The starting design was a 68-residue minibinder that laid three strands and two helices against a largely helical face of its target, a winged helix-turn-helix domain-containing protein from Microbacteriaceae.

Target sequence: MHDAISGTSRLITLRFLLENPGSTRTQLVEGSGLTPSTARIVLRELEELGYVEADVTGDRNGRPVHYAARRDVLTDDLTAFVAWMLR

Starting binder sequence: QPERYVRVELLFRFGGEEVDLAFEVPESRLPSEEDALGFLTPPDFSDEEVYRRLPPRFQRVVRDLLDQ

Backbone model:
Amino acid sequence: MHDAISGTSRLITLRFLLENPGSTRTQLVEGSGLTPSTARIVLRELEELGYVEADVTGDRNGRPVHYAARRDVLTDDLTAFVAWMLR
Amino acid sequence: QPERYVRVELLFRFGGEEVDLAFEVPESRLPSEEDALGFLTPPDFSDEEVYRRLPPRFQRVVRDLLDQ
Repeated sequence: MHDAISGTSRLITLRFLLENPGSTRTQLVEGSGLTPSTARIVLRELEELGYVEADVTGDRNGRPVHYAARRDVLTDDLTAFVAWMLR
Repeated sequence: QPERYVRVELLFRFGGEEVDLAFEVPESRLPSEEDALGFLTPPDFSDEEVYRRLPPRFQRVVRDLLDQ
């Protein structure tokens, strides 16, 4: 049970969305063990940081928002770290 | 030639919990002597030098709100 905003909650959310692109907040909650309030805040934080993208077209039609992790941003940010780790 | 990518799993260990992130890295950015398909030894983020090697944006992903 992850009911706090933390590095663990943010990483769990990223992993879930890498594995399940296009998931809703409800699907994240059901699949990750985060509380609904934690999931909402963490999704917003990750979107603001640029690691998560939201498809808001569903919201305008009364459908839930769908989220995906930005694989390109993760690659761009973490490649140098991985290269440093392996030298 | 097209850039070849390899899948890397980076293990984050925090407070007795573990989260693996899998992402792709250009093979050309990796040392030629390393197995590009390798499982990385988990970094020790309690080591400030290791933590500081993360880009500042990703440092915010792995930091608790009260971890300072």

The binder's strands covered two hydrophobic stretches of the target, one around Leu11 and Leu14, the other from Leu78 to Leu86. Its first helix rested on target Phe81 and Trp84, and its second reached Arg10, Leu49, Tyr51 and Asp77. All structures, and every verdict on binding, came from computation rather than experiment. Each variant was built on the best design so far, the incumbent, and compared with it.

The first variant combined T41L, in the third strand, with R60E, in the second helix. Binder Thr41 had grazed target Met85, while Arg60 had touched target Leu49 and made a backbone hydrogen bond to Arg10. The variant ranked higher and became the incumbent. Leu41 lay against target Val82 and Met85, and binder Phe39 picked up Leu86; Glu60 kept Leu49 but not the hydrogen bond. Leucine plausibly suited this greasy patch better than threonine, though neither edit was tested alone.

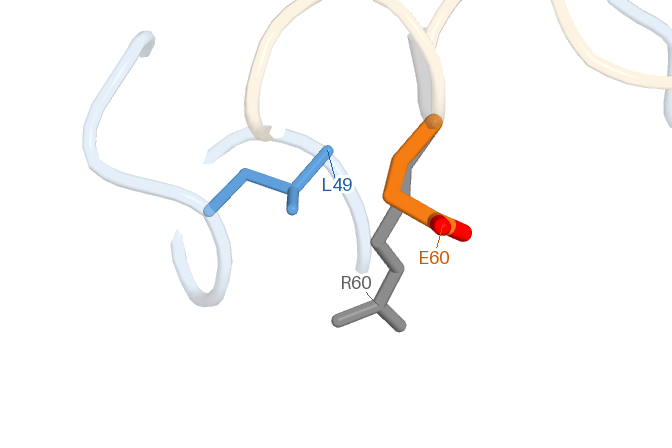
R60E beside target Leu49, with the old side chain in gray, the new one in orange and target residues in blue. Throughout, dashed lines are the polar contacts of just the one model drawn; the text counts only contacts that most of the models share.

Next came F45V and R57Y. Binder Phe45, in a loop, had contacted target Phe81, and Arg57, in the second helix, had lain along target Leu49 and Tyr51 while forming a salt bridge with Asp77. This pair ranked far lower. The binder could no longer be placed reliably, so the loss of the charge pair or of the aromatic contact was only a possible cause.

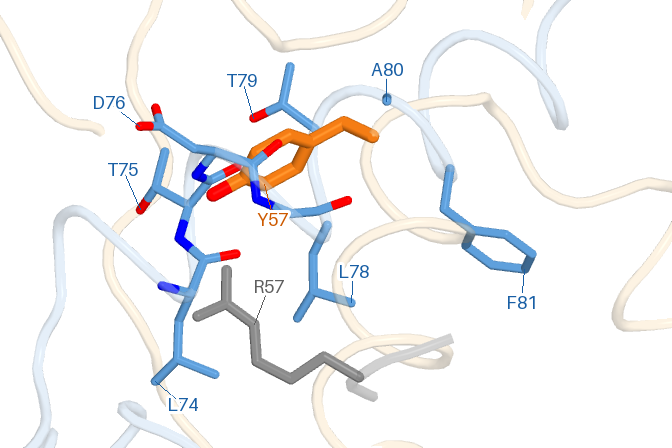
R57Y overlaid on the incumbent's pose, with target residues Leu74 through Phe81.

L10E and V25A altered the first two strands, where binder Leu10 had met target Leu78 and Phe81, and Val25 had met Thr79. The result ranked far below the incumbent, with no dependable model of the complex. Burying a carboxylate among hydrophobic side chains would be costly, although trimming Val25 may also have mattered.

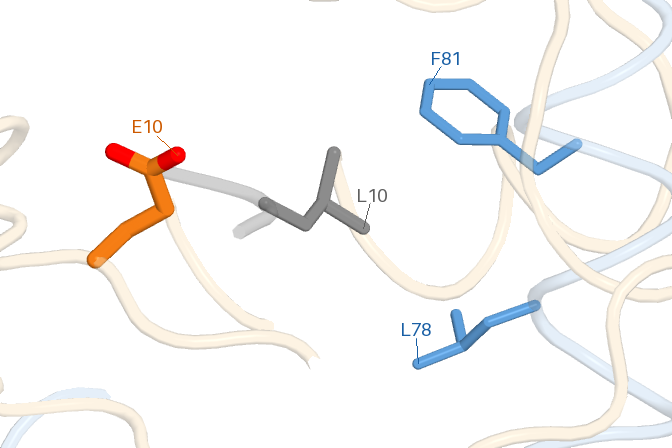
L10E superimposed on the incumbent's pose, beside target Leu78 and Phe81.

R53I changed a first-helix arginine that had rested on target Phe81 and Trp84, and L65N a loop leucine next to target Gly7. Together they ranked far lower. Ile53 kept both aromatic partners and added Met85, but Asn65 made only glancing contacts, and binder Pro43 came away from target Phe81 and Met85. Disturbed packing along the third strand may have outweighed the local gain.

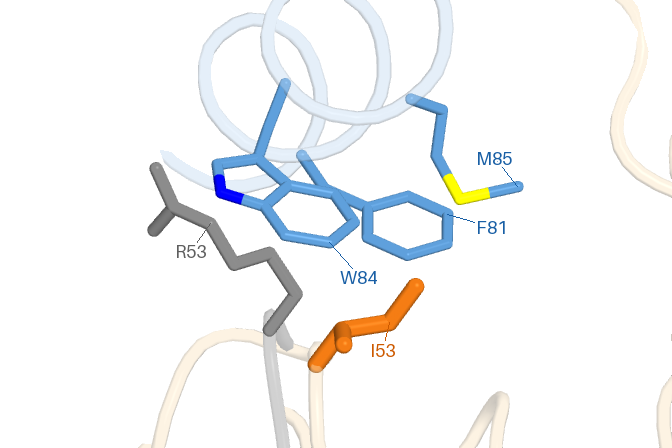
R53I with target Phe81, Trp84 and Met85.

L21M was paired with E60F. Binder Leu21, on the second strand, had touched target Leu11, Leu14 and Arg15, and Glu60 had touched Leu49. The variant ranked lower. Met21 lost Arg15, Phe60 found no new partner, and other strand contacts with target Ile12, Val82 and Met85 dropped away. Flexible methionine perhaps seated the sheet less well than branched leucine.

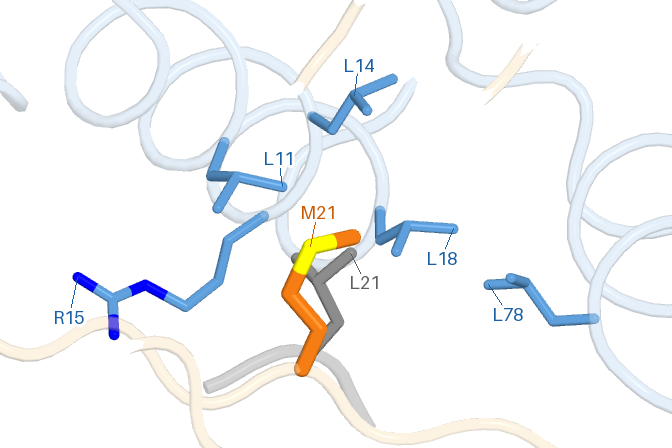
L21M among target Leu11, Leu14, Arg15, Leu18 and Leu78.

S32G replaced a loop serine with no lasting target contact, and P43I a third-strand proline that had sat on target Phe81 and Met85. This variant ranked higher, and both edits were carried forward. Gly32 stayed off the target and Ile43 touched only Phe81, which binder Phe45 now left. Elsewhere, binder Leu30 gained target Val82 and Ala83, and Leu21 reached Leu18. A more regular strand, a more flexible loop, or both may have let the binder settle differently.

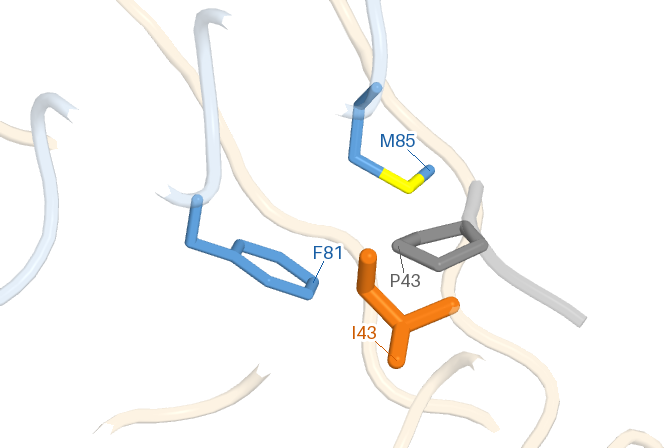
P43I next to target Phe81 and Met85.

A22S and V62W followed. Binder Ala22 had skimmed target Leu18 and Arg71, and Val62, in the second helix, had contacted Leu11. The design ranked far lower. Trp62 held no consistent target contact, Ser22 only brushed Leu18, and strand contacts with target Arg15, Thr79 and Phe81 were lost. The indole was probably too large for the valine's place, though the serine could not be cleared of blame.

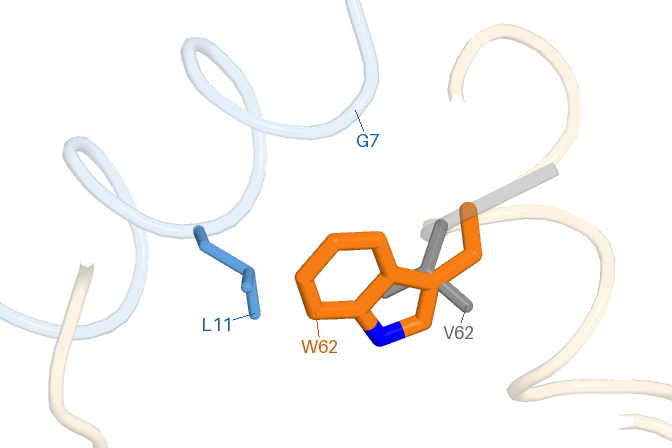
V62W near target Gly7 and Leu11.

F39V came with V61W. Binder Phe39 had covered target Leu86, while Val61 had sat against target Leu11 and Tyr51, with a backbone hydrogen bond to Arg10. These edits also ranked far below the incumbent. Val39 retained Leu86, and Trp61 reached Leu14, Leu46 and Leu49 but gave up Leu11 and the hydrogen bond. Binder Phe58 lost its backbone bond to target Tyr51 too, suggesting that the bulky ring displaced the helix.

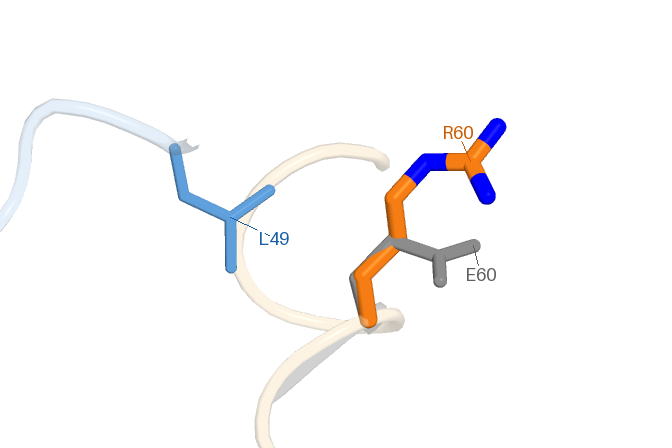
V61W amid target Arg10, Leu11, Leu14, Leu46, Leu49 and Tyr51.

V25T and V61Q made two valines polar, the first beside target Thr79 and the second against target Leu11 and Tyr51. The variant ranked far lower, and its binding mode was uncertain. Glutamine may have been ill suited to a small hydrophobic site, but Val25 had changed as well.

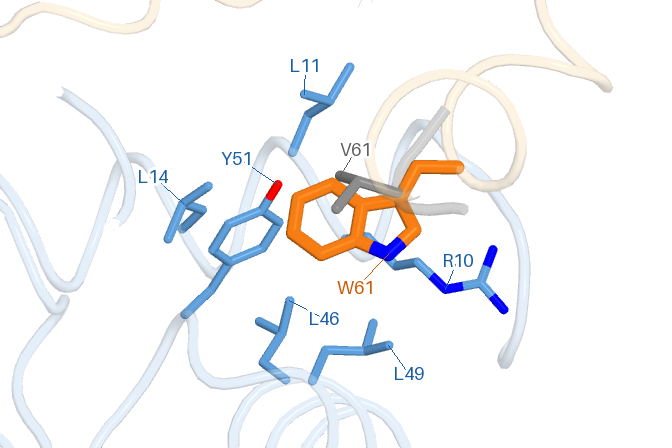
V61Q laid onto the incumbent's pose, with target residues including Arg10, Leu11 and Tyr51.

F45V then returned alongside E60R. By now binder Phe45 had no persistent target contact, and Glu60 still touched target Leu49. The ranking was essentially unchanged, so the incumbent stayed. Val45 remained off the target and Arg60 kept Leu49. This apparent indifference to charge at position 60 hinted that T41L had supplied the first gain.

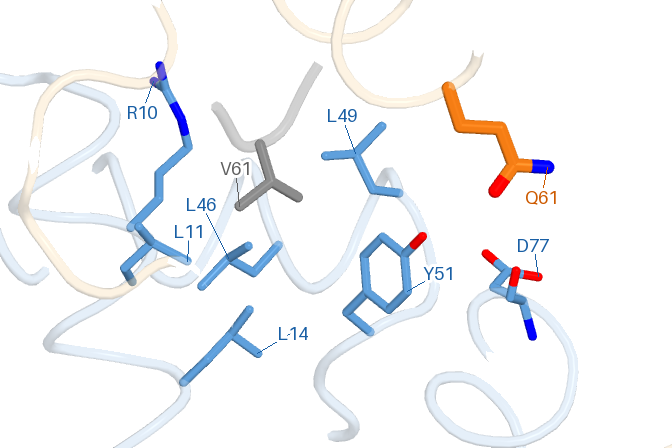
E60R beside target Leu49.

R57K and E60K put two lysines in the second helix. Both old residues had touched target Leu49, and Arg57 had also bonded to its backbone, contacted Tyr51 and paired with Asp77. The variant ranked level with the incumbent and was not kept. The lysines reproduced all these interactions, as might be expected at position 57 of another long, positive side chain.

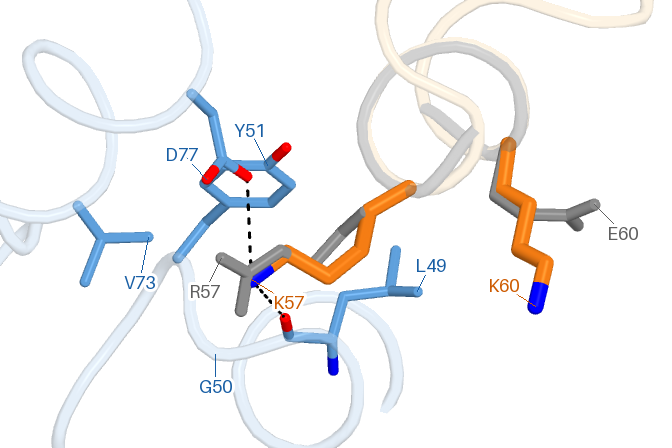
R57K and E60K with target Leu49, Gly50, Tyr51, Val73 and Asp77.

R29H and F39Y changed binder residues lying against target Thr79 and Leu86, respectively. They ranked neither higher nor lower, leaving the incumbent in place. Each new side chain kept the same partner, so these contacts seemed to tolerate some change in chemistry.

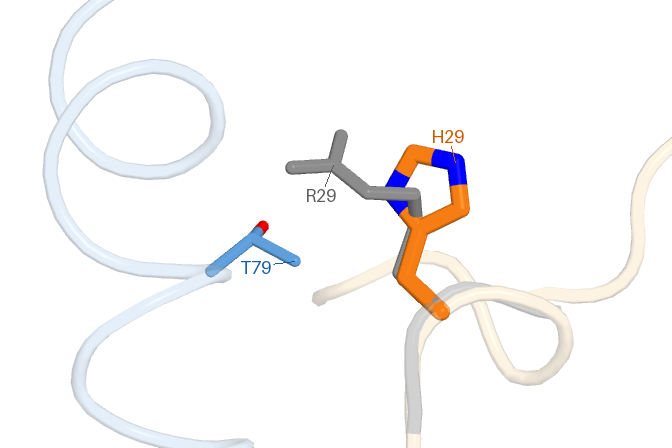
R29H next to target Thr79.

V19L and D20Y fell on the second strand, where binder Val19 had touched target Leu11, Ile12 and Arg15, and Asp20 had formed a salt bridge with Arg15. This variant ranked about the same and was set aside. Leu19 held the valine's contacts, while Tyr20 merely grazed Arg15. Either the salt bridge contributed little or other packing made up for it.

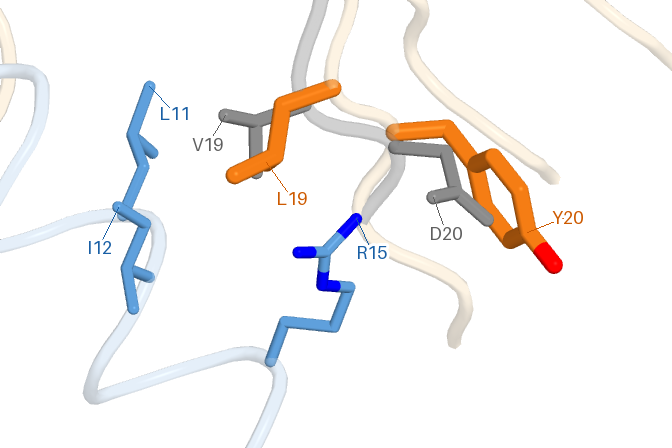
V19L and D20Y with target Leu11, Ile12 and Arg15.

D20E and R57T altered the binder's salt-bridge partners for target Arg15 and Asp77. Again the ranking hardly moved, and the incumbent stood. Glu20 kept its bridge, though close to the like charge of target Glu19, and Thr57 hydrogen-bonded to Tyr51 and Asp77. A positive charge at position 57 thus appeared dispensable when polar bonds replaced it.

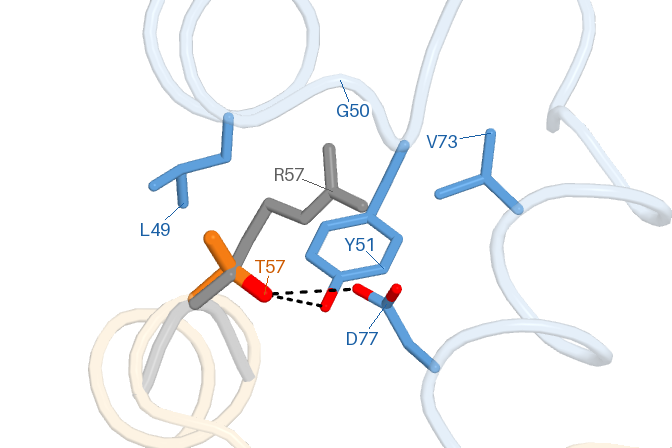
R57T with target Leu49, Gly50, Tyr51, Val73 and Asp77.

I43V and V62A shortened side chains that had contacted target Phe81 and Leu11, respectively. The pair ranked alongside the incumbent without replacing it. Val43 still reached Phe81, and although Ala62 lost Leu11, binder Phe58 took up that contact. Position 62 seemed to accept shrinkage more readily than bulk.

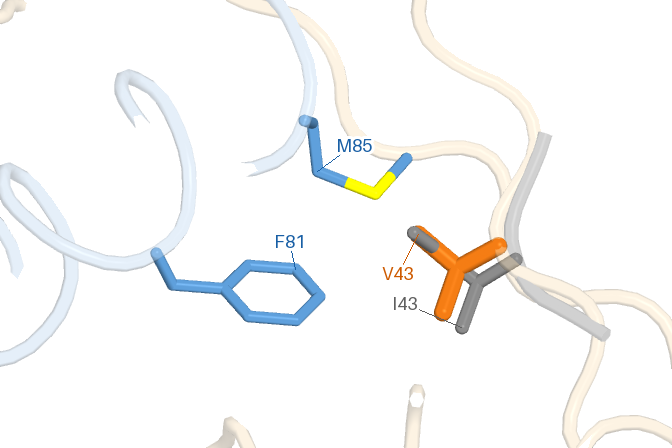
I43V beside target Phe81 and Met85.

E17D was combined with L54F. Binder Glu17 had lightly brushed target His2 and Thr8, and Leu54, in a loop, had leaned on Phe81. The two designs ranked about equally, and the incumbent was retained. Asp17 grazed only His2, while Phe54 added Leu78, an extra hydrophobic contact that brought no evident benefit.

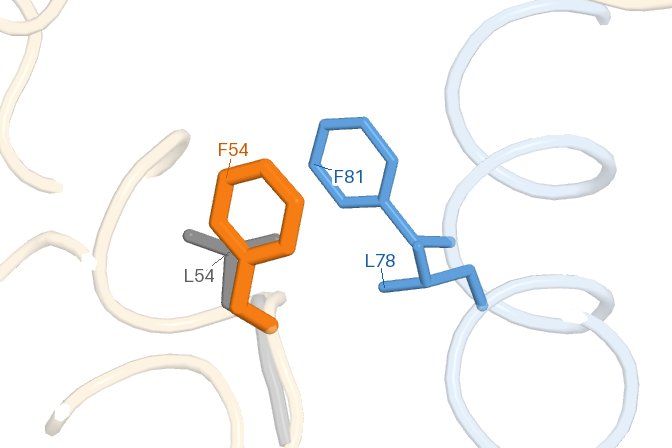
L54F with target Leu78 and Phe81.

L54M and L65K replaced the loop leucines touching target Phe81 and Gly7. This variant, too, ranked much the same and was not adopted. Met54 kept Phe81 and Lys65 just reached Thr8. Binder Asp64 lost its hold on target Ser6 and Gly7, but new backbone hydrogen bonds nearby may have compensated.

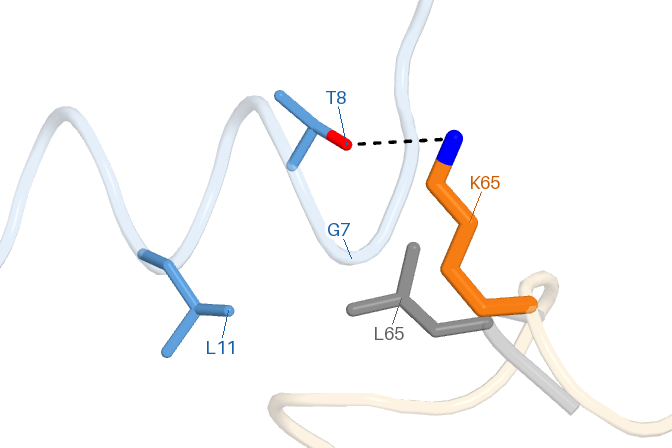
L65K near target Gly7, Thr8 and Leu11.

The best design overall carried S32G, T41L, P43I and R60E. It ranked far higher than the start, and its interface was predicted with confidence.

Final binder sequence: QPERYVRVELLFRFGGEEVDLAFEVPESRLPGEEDALGFLLPIDFSDEEVYRRLPPRFQEVVRDLLDQ

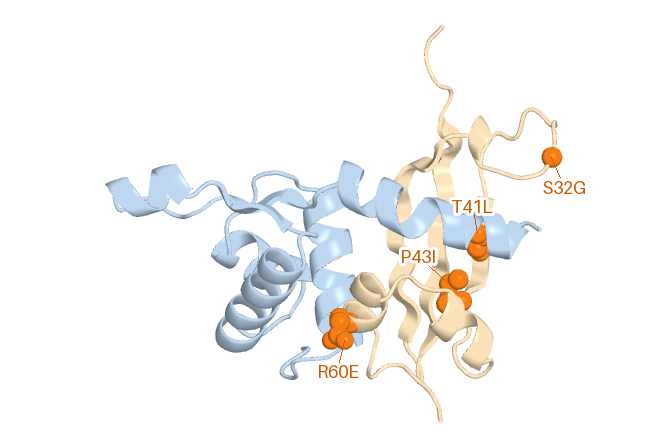
The final complex, with the target in pale blue, the binder in pale orange and side chains that differ from the start as orange spheres.

The predictions favored a binder that spread hydrophobic side chains over both target patches. Binder Leu10, Phe23, Leu30, Phe39, Leu41, an isoleucine or valine at 43 and a hydrophobic residue at 54 covered the target helix from Leu78 to Leu86, with Val25 on Thr79 and Arg53 on Phe81 and Trp84. Binder Phe12, a valine or leucine at 19, Leu21 and a compact Val61 covered the region around target Leu11. At binder position 57, the favored side chains could bond to target Asp77, as arginine, lysine and threonine all did, whereas position 60 accepted either charge.

The changes to avoid, each seen only alongside a second edit, were a charge at binder position 10, tryptophan at 61 or 62, glutamine at 61 and tyrosine at 57. Methionine at 21, isoleucine at 53 and smaller or more polar residues at 25 also appeared only in lower-ranked designs. Added contacts at a single residue were a poor guide to predicted binding, which seemed to depend more on keeping the strands and the second helix seated together.